Scientist: How does an antibody grip a surface where acidic loops, arginines and hydrophobic patches lie side by side? The target is the protein component of ribonuclease P from Gammaproteobacteria: MPCAYTRQKRLTKTGEFNRVFLARNRIQDRLFSLVYAISDQERARLGLAIAKKNLRRAVDRNRVKRLTRESFRQSWGDLPALDIVVLAKKEVRLASNKQIFQSLESFWQKLMGK

The starting Fv, numbered sequentially along each chain, is: VH: QVQLQESGPGLVKPSETLSLTCTVSGFSYKYPFIHWVRQAPGKGLEWLGVINAVGILQYNTPFTSRLTISVDTSKNQFSLKLSSVTAADTAVYYCARLSSGRDHHWGQGTLVTVSS VL: EIVLTQSPDFQSVTPKEKVTITCRASQSVDSFLHWYQQKPDQSPKLLIKHATTLQSGIPSRFSGSGSGTDFTLTINSLEAEDAATYYCQQHYSEPYTFGQGTKLEIK

Colleague: It has to match each patch's chemistry. All the structures and outcomes here come from computational predictions of the interface, not measurements.

Scientist: VH Ser99, in CDR-H3, hydrogen-bonds to target Glu42. Say we introduce Ser99Asn. Gain, loss, or no real change in binding?

Colleague: A predicted gain, and it carries forward. Asparagine bonds to the backbone of target Ser39 instead, perhaps anchoring the loop better, while VH Tyr29 settles against target Glu42.

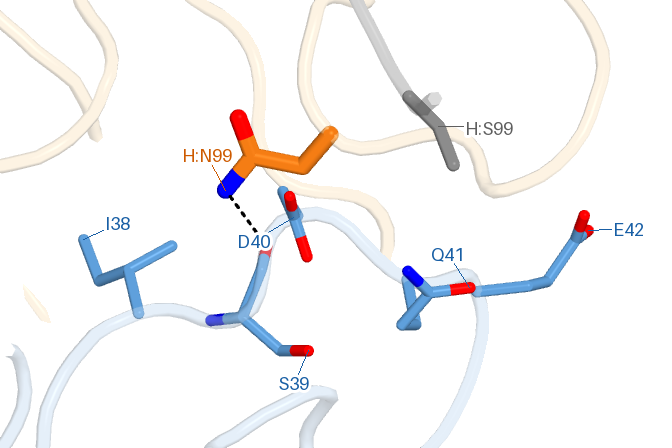
VH Ser99Asn, with the old side chain gray, the new one orange and target Ile38 through Glu42 blue. In every panel, a dashed line is a polar contact in that particular model; only those that persist from model to model count as bonds in the text.

Scientist: Given that backbone bond, is VH Asn99Thr expected to enhance or reduce affinity?

Colleague: It is expected to do neither, so asparagine stays. The bond disappears, but VH Tyr29 bonds to the backbone of target Leu79 and Ala81, possibly compensating.

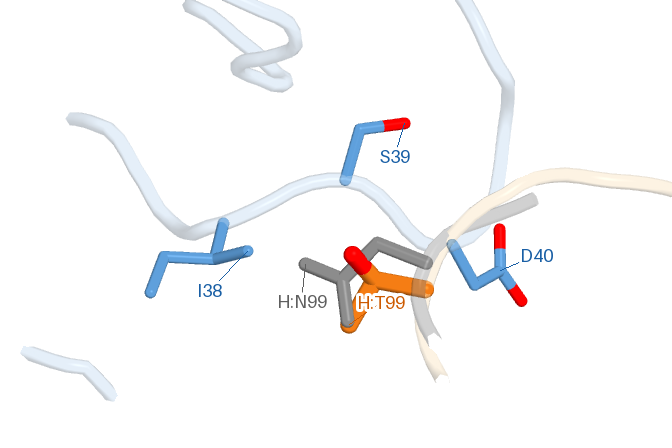
VH Asn99Thr with target Ile38, Ser39 and Asp40.

Scientist: VL His91 rests against target Asp40, and its backbone bonds to target Arg19. Is His91Ala a help or a hindrance?

Colleague: Neither, by prediction. The backbone bond survives, and a new bond from VL Tyr96 to Arg19 may offset the lost packing.

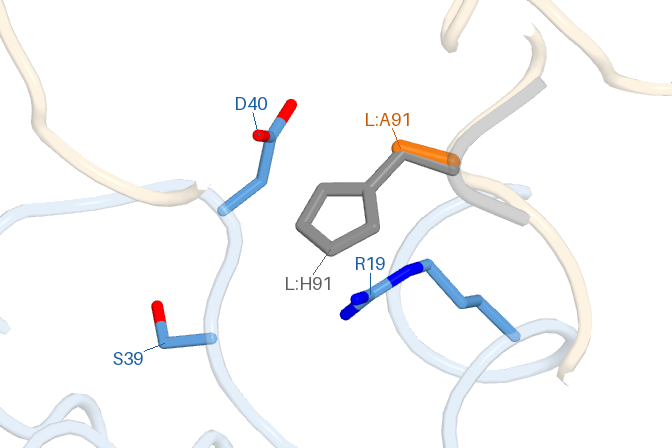
VL His91Ala with target Arg19 and Asp40.

Scientist: VH Gly101 only grazes target Asp40, Gln41 and Glu42. Would Gly101Ala be an upgrade?

Colleague: No, more of a wash in the models. Contact stays slight, so the methyl apparently fits without contributing.

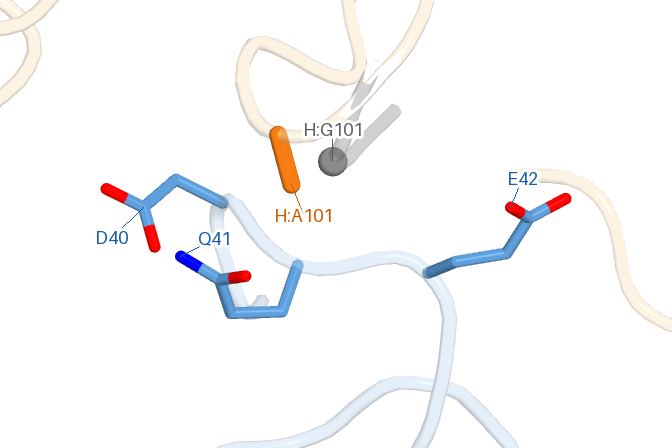
VH Gly101Ala with target Asp40 through Glu42.

Scientist: VL Asp30 brushes target Gly15. Does binding get worse or better with Asp30Thr?

Colleague: Worse, the prediction says. Threonine makes no lasting contact, VL Phe32 leaves target Glu16, and VL His91 loses its bond to target Arg19. Aspartate may help position these loops.

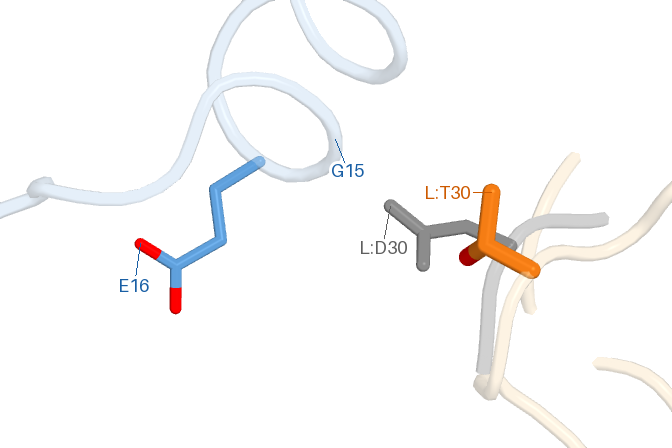
VL Asp30Thr with target Gly15 and Glu16.

Scientist: VH Asn52 just reaches target Pro80. Does the Asn52Lys variant outperform the best design so far?

Colleague: No, it is predicted to underperform badly. The models cannot place it reliably, so contacts offer no explanation.

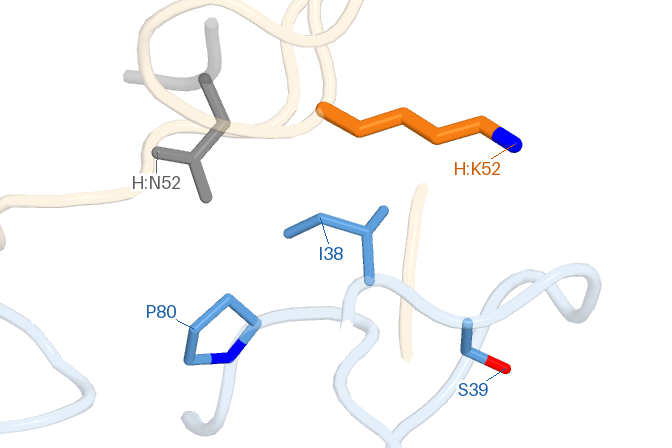
VH Asn52Lys with target Ile38, Ser39 and Pro80.

Scientist: VH Ser100 skims target Asp40 through Glu42. Say we put in Ser100Arg. Gain or loss?

Colleague: A large predicted loss, although arginine lies against Asp40 and their backbones hydrogen-bond. Those contacts don't explain it. Perhaps the bulk is hard to accommodate, despite the complementary charge.

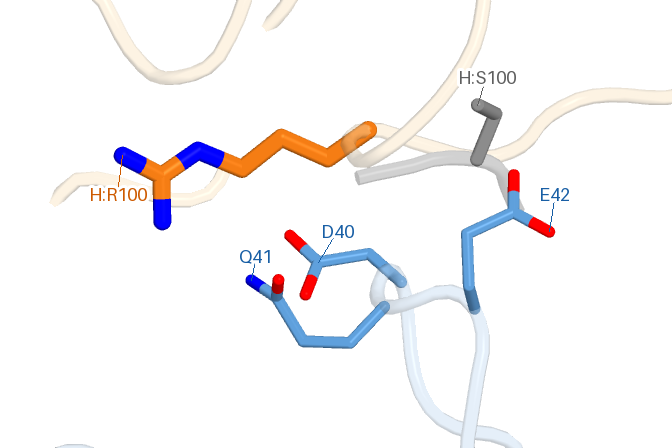
VH Ser100Arg with target Asp40 through Glu42.

Scientist: Back to VH Asn99 and its bond to target Ser39. Is Asn99Asp expected to enhance or reduce affinity?

Colleague: It is expected to reduce it. That bond goes, as do VH Arg97's salt bridge to target Glu42 and VH Tyr29's packing against target Glu42 and Arg43. Aspartate lacks the amide's hydrogen-bond donor, and its charge probably suits this acidic loop poorly.

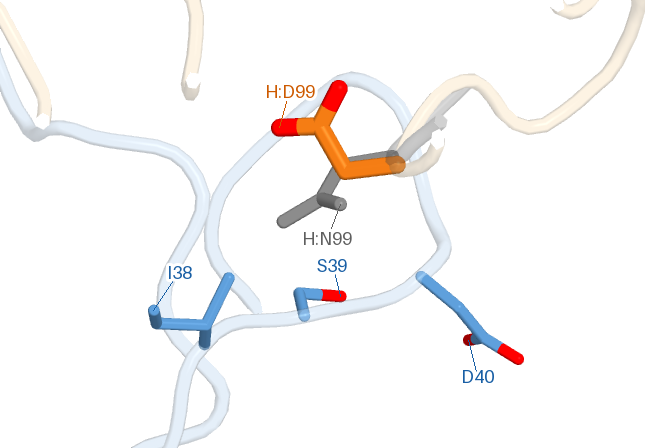
VH Asn99Asp with target Ile38, Ser39 and Asp40.

Scientist: VL His91 still contacts target Arg19 and Asp40. What is your verdict on His91Tyr?

Colleague: A predicted help, and it joins the best design so far. Tyrosine keeps both contacts and hydrogen-bonds to Asp40, which may explain the gain. VL Tyr96 and VH Gln58 also gain bonds to target Arg19 and Asn25, respectively, though VL His50 loses its bond to Asp40 and VH Tyr29 leaves target Arg43.

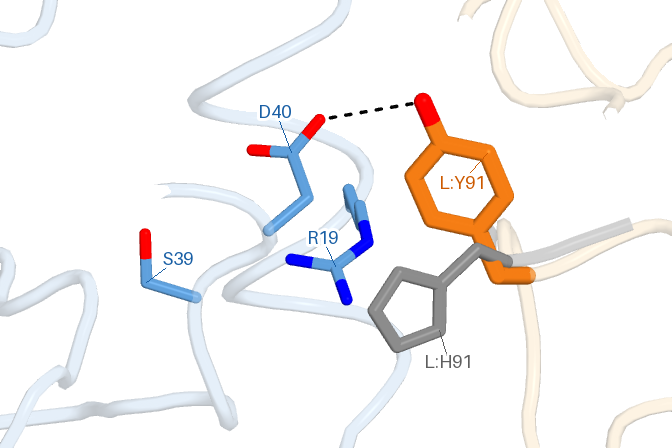
VL His91Tyr with target Arg19 and Asp40.

Scientist: VH Ser28 has no consistent contact with the target. Suppose someone swaps in Ser28Arg. An upgrade?

Colleague: No, a predicted wash. VH Asn99 picks up contact with target Glu42, but the arginine finds no partner, which is probably why little changes.

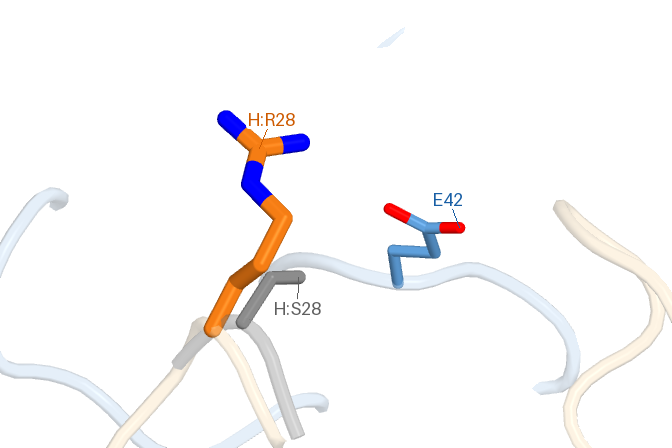
VH Ser28Arg with target Glu42.

Scientist: VH Tyr31 lies against target Asp78 and Pro80. Is binding worse or better with Tyr31Ser?

Colleague: Most likely neither, as modelled. Serine gives up both contacts, suggesting the ring contributes little in this arrangement.

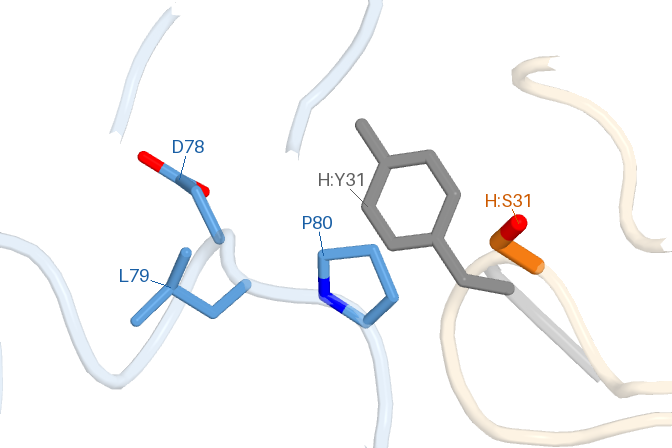
VH Tyr31Ser with target Asp78 through Pro80.

Scientist: Does VH Tyr31Met, replacing that same ring, outperform the best design so far?

Colleague: No, they are predicted to perform alike, and tyrosine stays. Methionine keeps contact with target Pro80, while VH Tyr29 meets target Arg43 and bonds to the Leu79 backbone, perhaps an even trade.

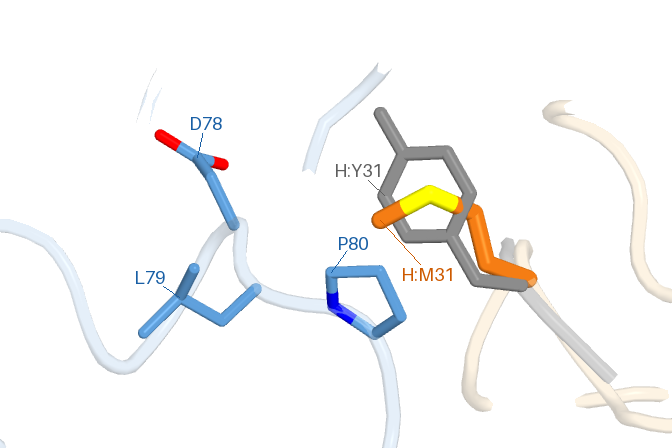
VH Tyr31Met with target Asp78 through Pro80.

Scientist: VH Gly101 now bonds backbone to backbone with target Asp40. Gain or loss from Gly101Glu?

Colleague: No real change is predicted. Glutamate packs against target Gln41 instead, which may make up for the bond.

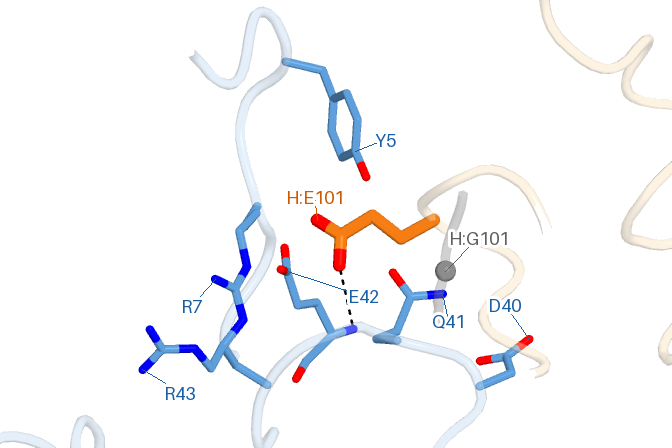
VH Gly101Glu with target Tyr5, Arg7 and Asp40 through Arg43.

Scientist: VH Pro32, in CDR-H1, makes no regular target contact. Is Pro32Gly expected to enhance or reduce affinity?

Colleague: It is expected to enhance it, and it is kept. Glycine stays off the target too, but VH Lys30 now packs against target Asp78, and VH Tyr31 packs and hydrogen-bonds with target Arg43. Removing proline's backbone constraint plausibly lets these neighbours settle closer.

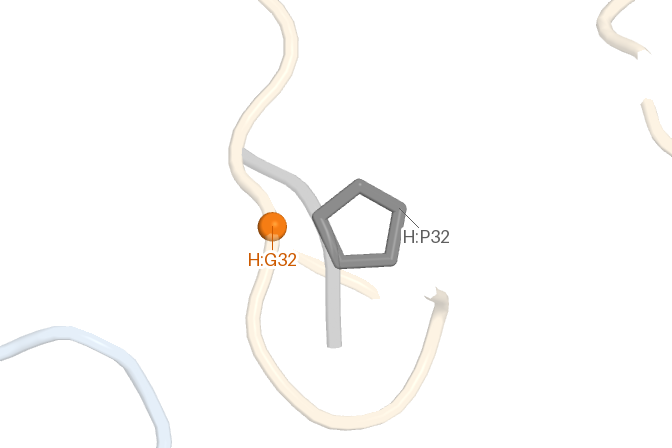
VH Pro32Gly, with no target residue near enough to show.

Scientist: VL Tyr92 sits against target Arg19 and Leu22. Does Tyr92Leu help or hinder?

Colleague: Neither, really, in the predictions. Leucine covers the same residues, so hydrophobic bulk seems sufficient.

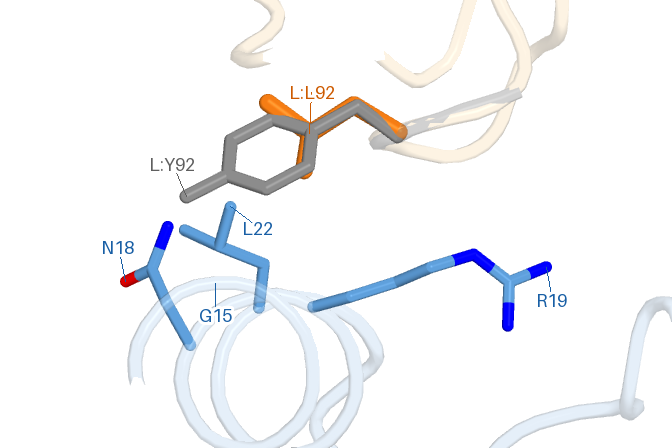
VL Tyr92Leu with target Arg19 and Leu22.

Scientist: VL Pro95 has no stable target partner. Would Pro95Arg be an upgrade?

Colleague: No, it is computed as a wash. Arginine has none either. VL Tyr92 reaches target Asn18, and VL Glu94 reaches target Ala23 and Asn25, but VL Tyr91 and Tyr96 lose their side-chain hydrogen bonds to the target. The changes may cancel.

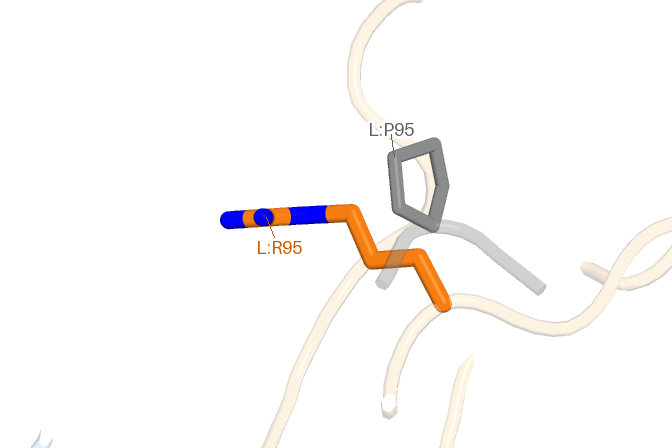
VL Pro95Arg, with no target residue near enough to show.

Scientist: VH Tyr31 now packs and hydrogen-bonds with target Arg43 and Gly77, and pairs backbones with target Ala81. Is binding worse or better with Tyr31Leu?

Colleague: Worse, by prediction. Leucine keeps the backbone pairing and touches target Arg43 and Asp78, but loses the other hydrogen bonds. Since serine and methionine are tolerated beside VH Pro32, tyrosine may matter only once glycine reshapes the loop.

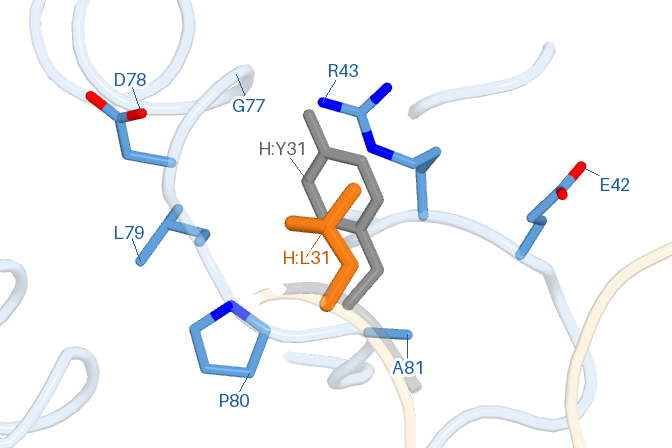
VH Tyr31Leu with target Arg43 and Gly77 through Ala81.

Scientist: VL Phe32 covers target Gly15, Glu16 and Arg19, on a helix. Does Phe32Asp outperform the best design so far?

Colleague: No, it is predicted to fall far behind. The substitution probably costs twice, removing the ring and putting negative charge near target Asp40. Among other shifts, VL Tyr91 loses its bonds to Arg19 and Asp40.

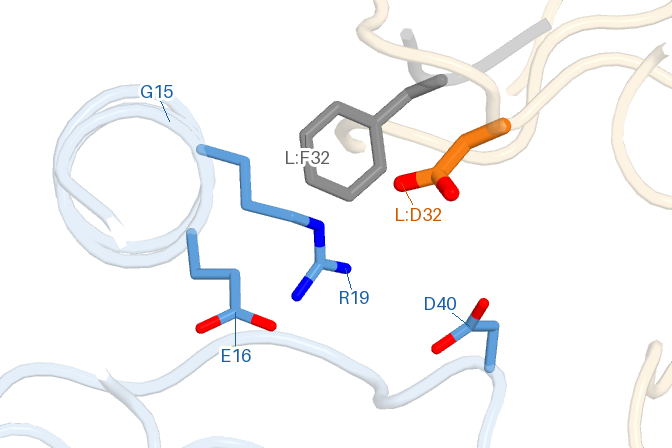
VL Phe32Asp with target Gly15, Glu16, Arg19 and Asp40.

Scientist: Which variant ranks highest overall?

Colleague: The one combining VH Pro32Gly, VH Ser99Asn and VL His91Tyr. Its interface is confidently modelled, and its predicted binding is far better than the start's: VH: QVQLQESGPGLVKPSETLSLTCTVSGFSYKYGFIHWVRQAPGKGLEWLGVINAVGILQYNTPFTSRLTISVDTSKNQFSLKLSSVTAADTAVYYCARLNSGRDHHWGQGTLVTVSS VL: EIVLTQSPDFQSVTPKEKVTITCRASQSVDSFLHWYQQKPDQSPKLLIKHATTLQSGIPSRFSGSGSGTDFTLTINSLEAEDAATYYCQQYYSEPYTFGQGTKLEIK

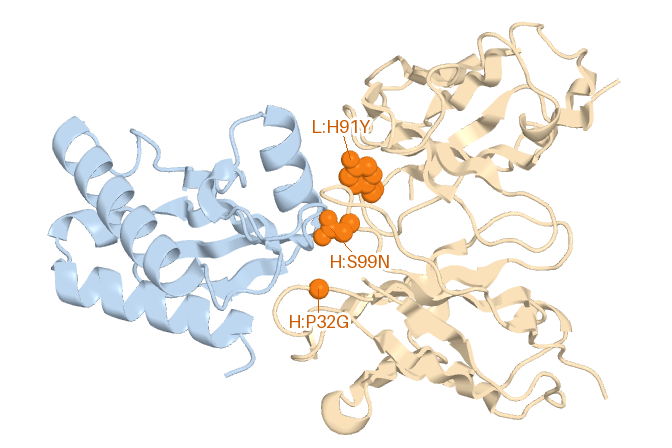
The final complex, with the target pale blue, the binder pale orange and the substituted side chains as orange spheres.

Scientist: So what does this target want from a binder?

Colleague: Along the target's Asp40 to Glu42 loop, the predictions favor compact, neutral polar residues at VH positions 99 and 100, backbone hydrogen bonds, and VH Arg102 pairing with Glu42. VL Tyr91 links Asp40 to target Arg19, whose helix takes an aromatic ring at VL position 32 and either tyrosine or leucine at 92.

VH Phe33, Val50 and Ile56 cover the hydrophobic patch of target Ile38, Pro80 and Leu82, though no variant tests them. Beside it, the predictions favor a flexible VH Gly32, with VH Tyr31 bonding to target Arg43 and VH Lys30 pairing with target Asp78.

They disfavor aspartate at VH 99 or VL 32, long basic side chains at VH 52 or 100, threonine at VL 30, and leucine at VH 31 next to the glycine.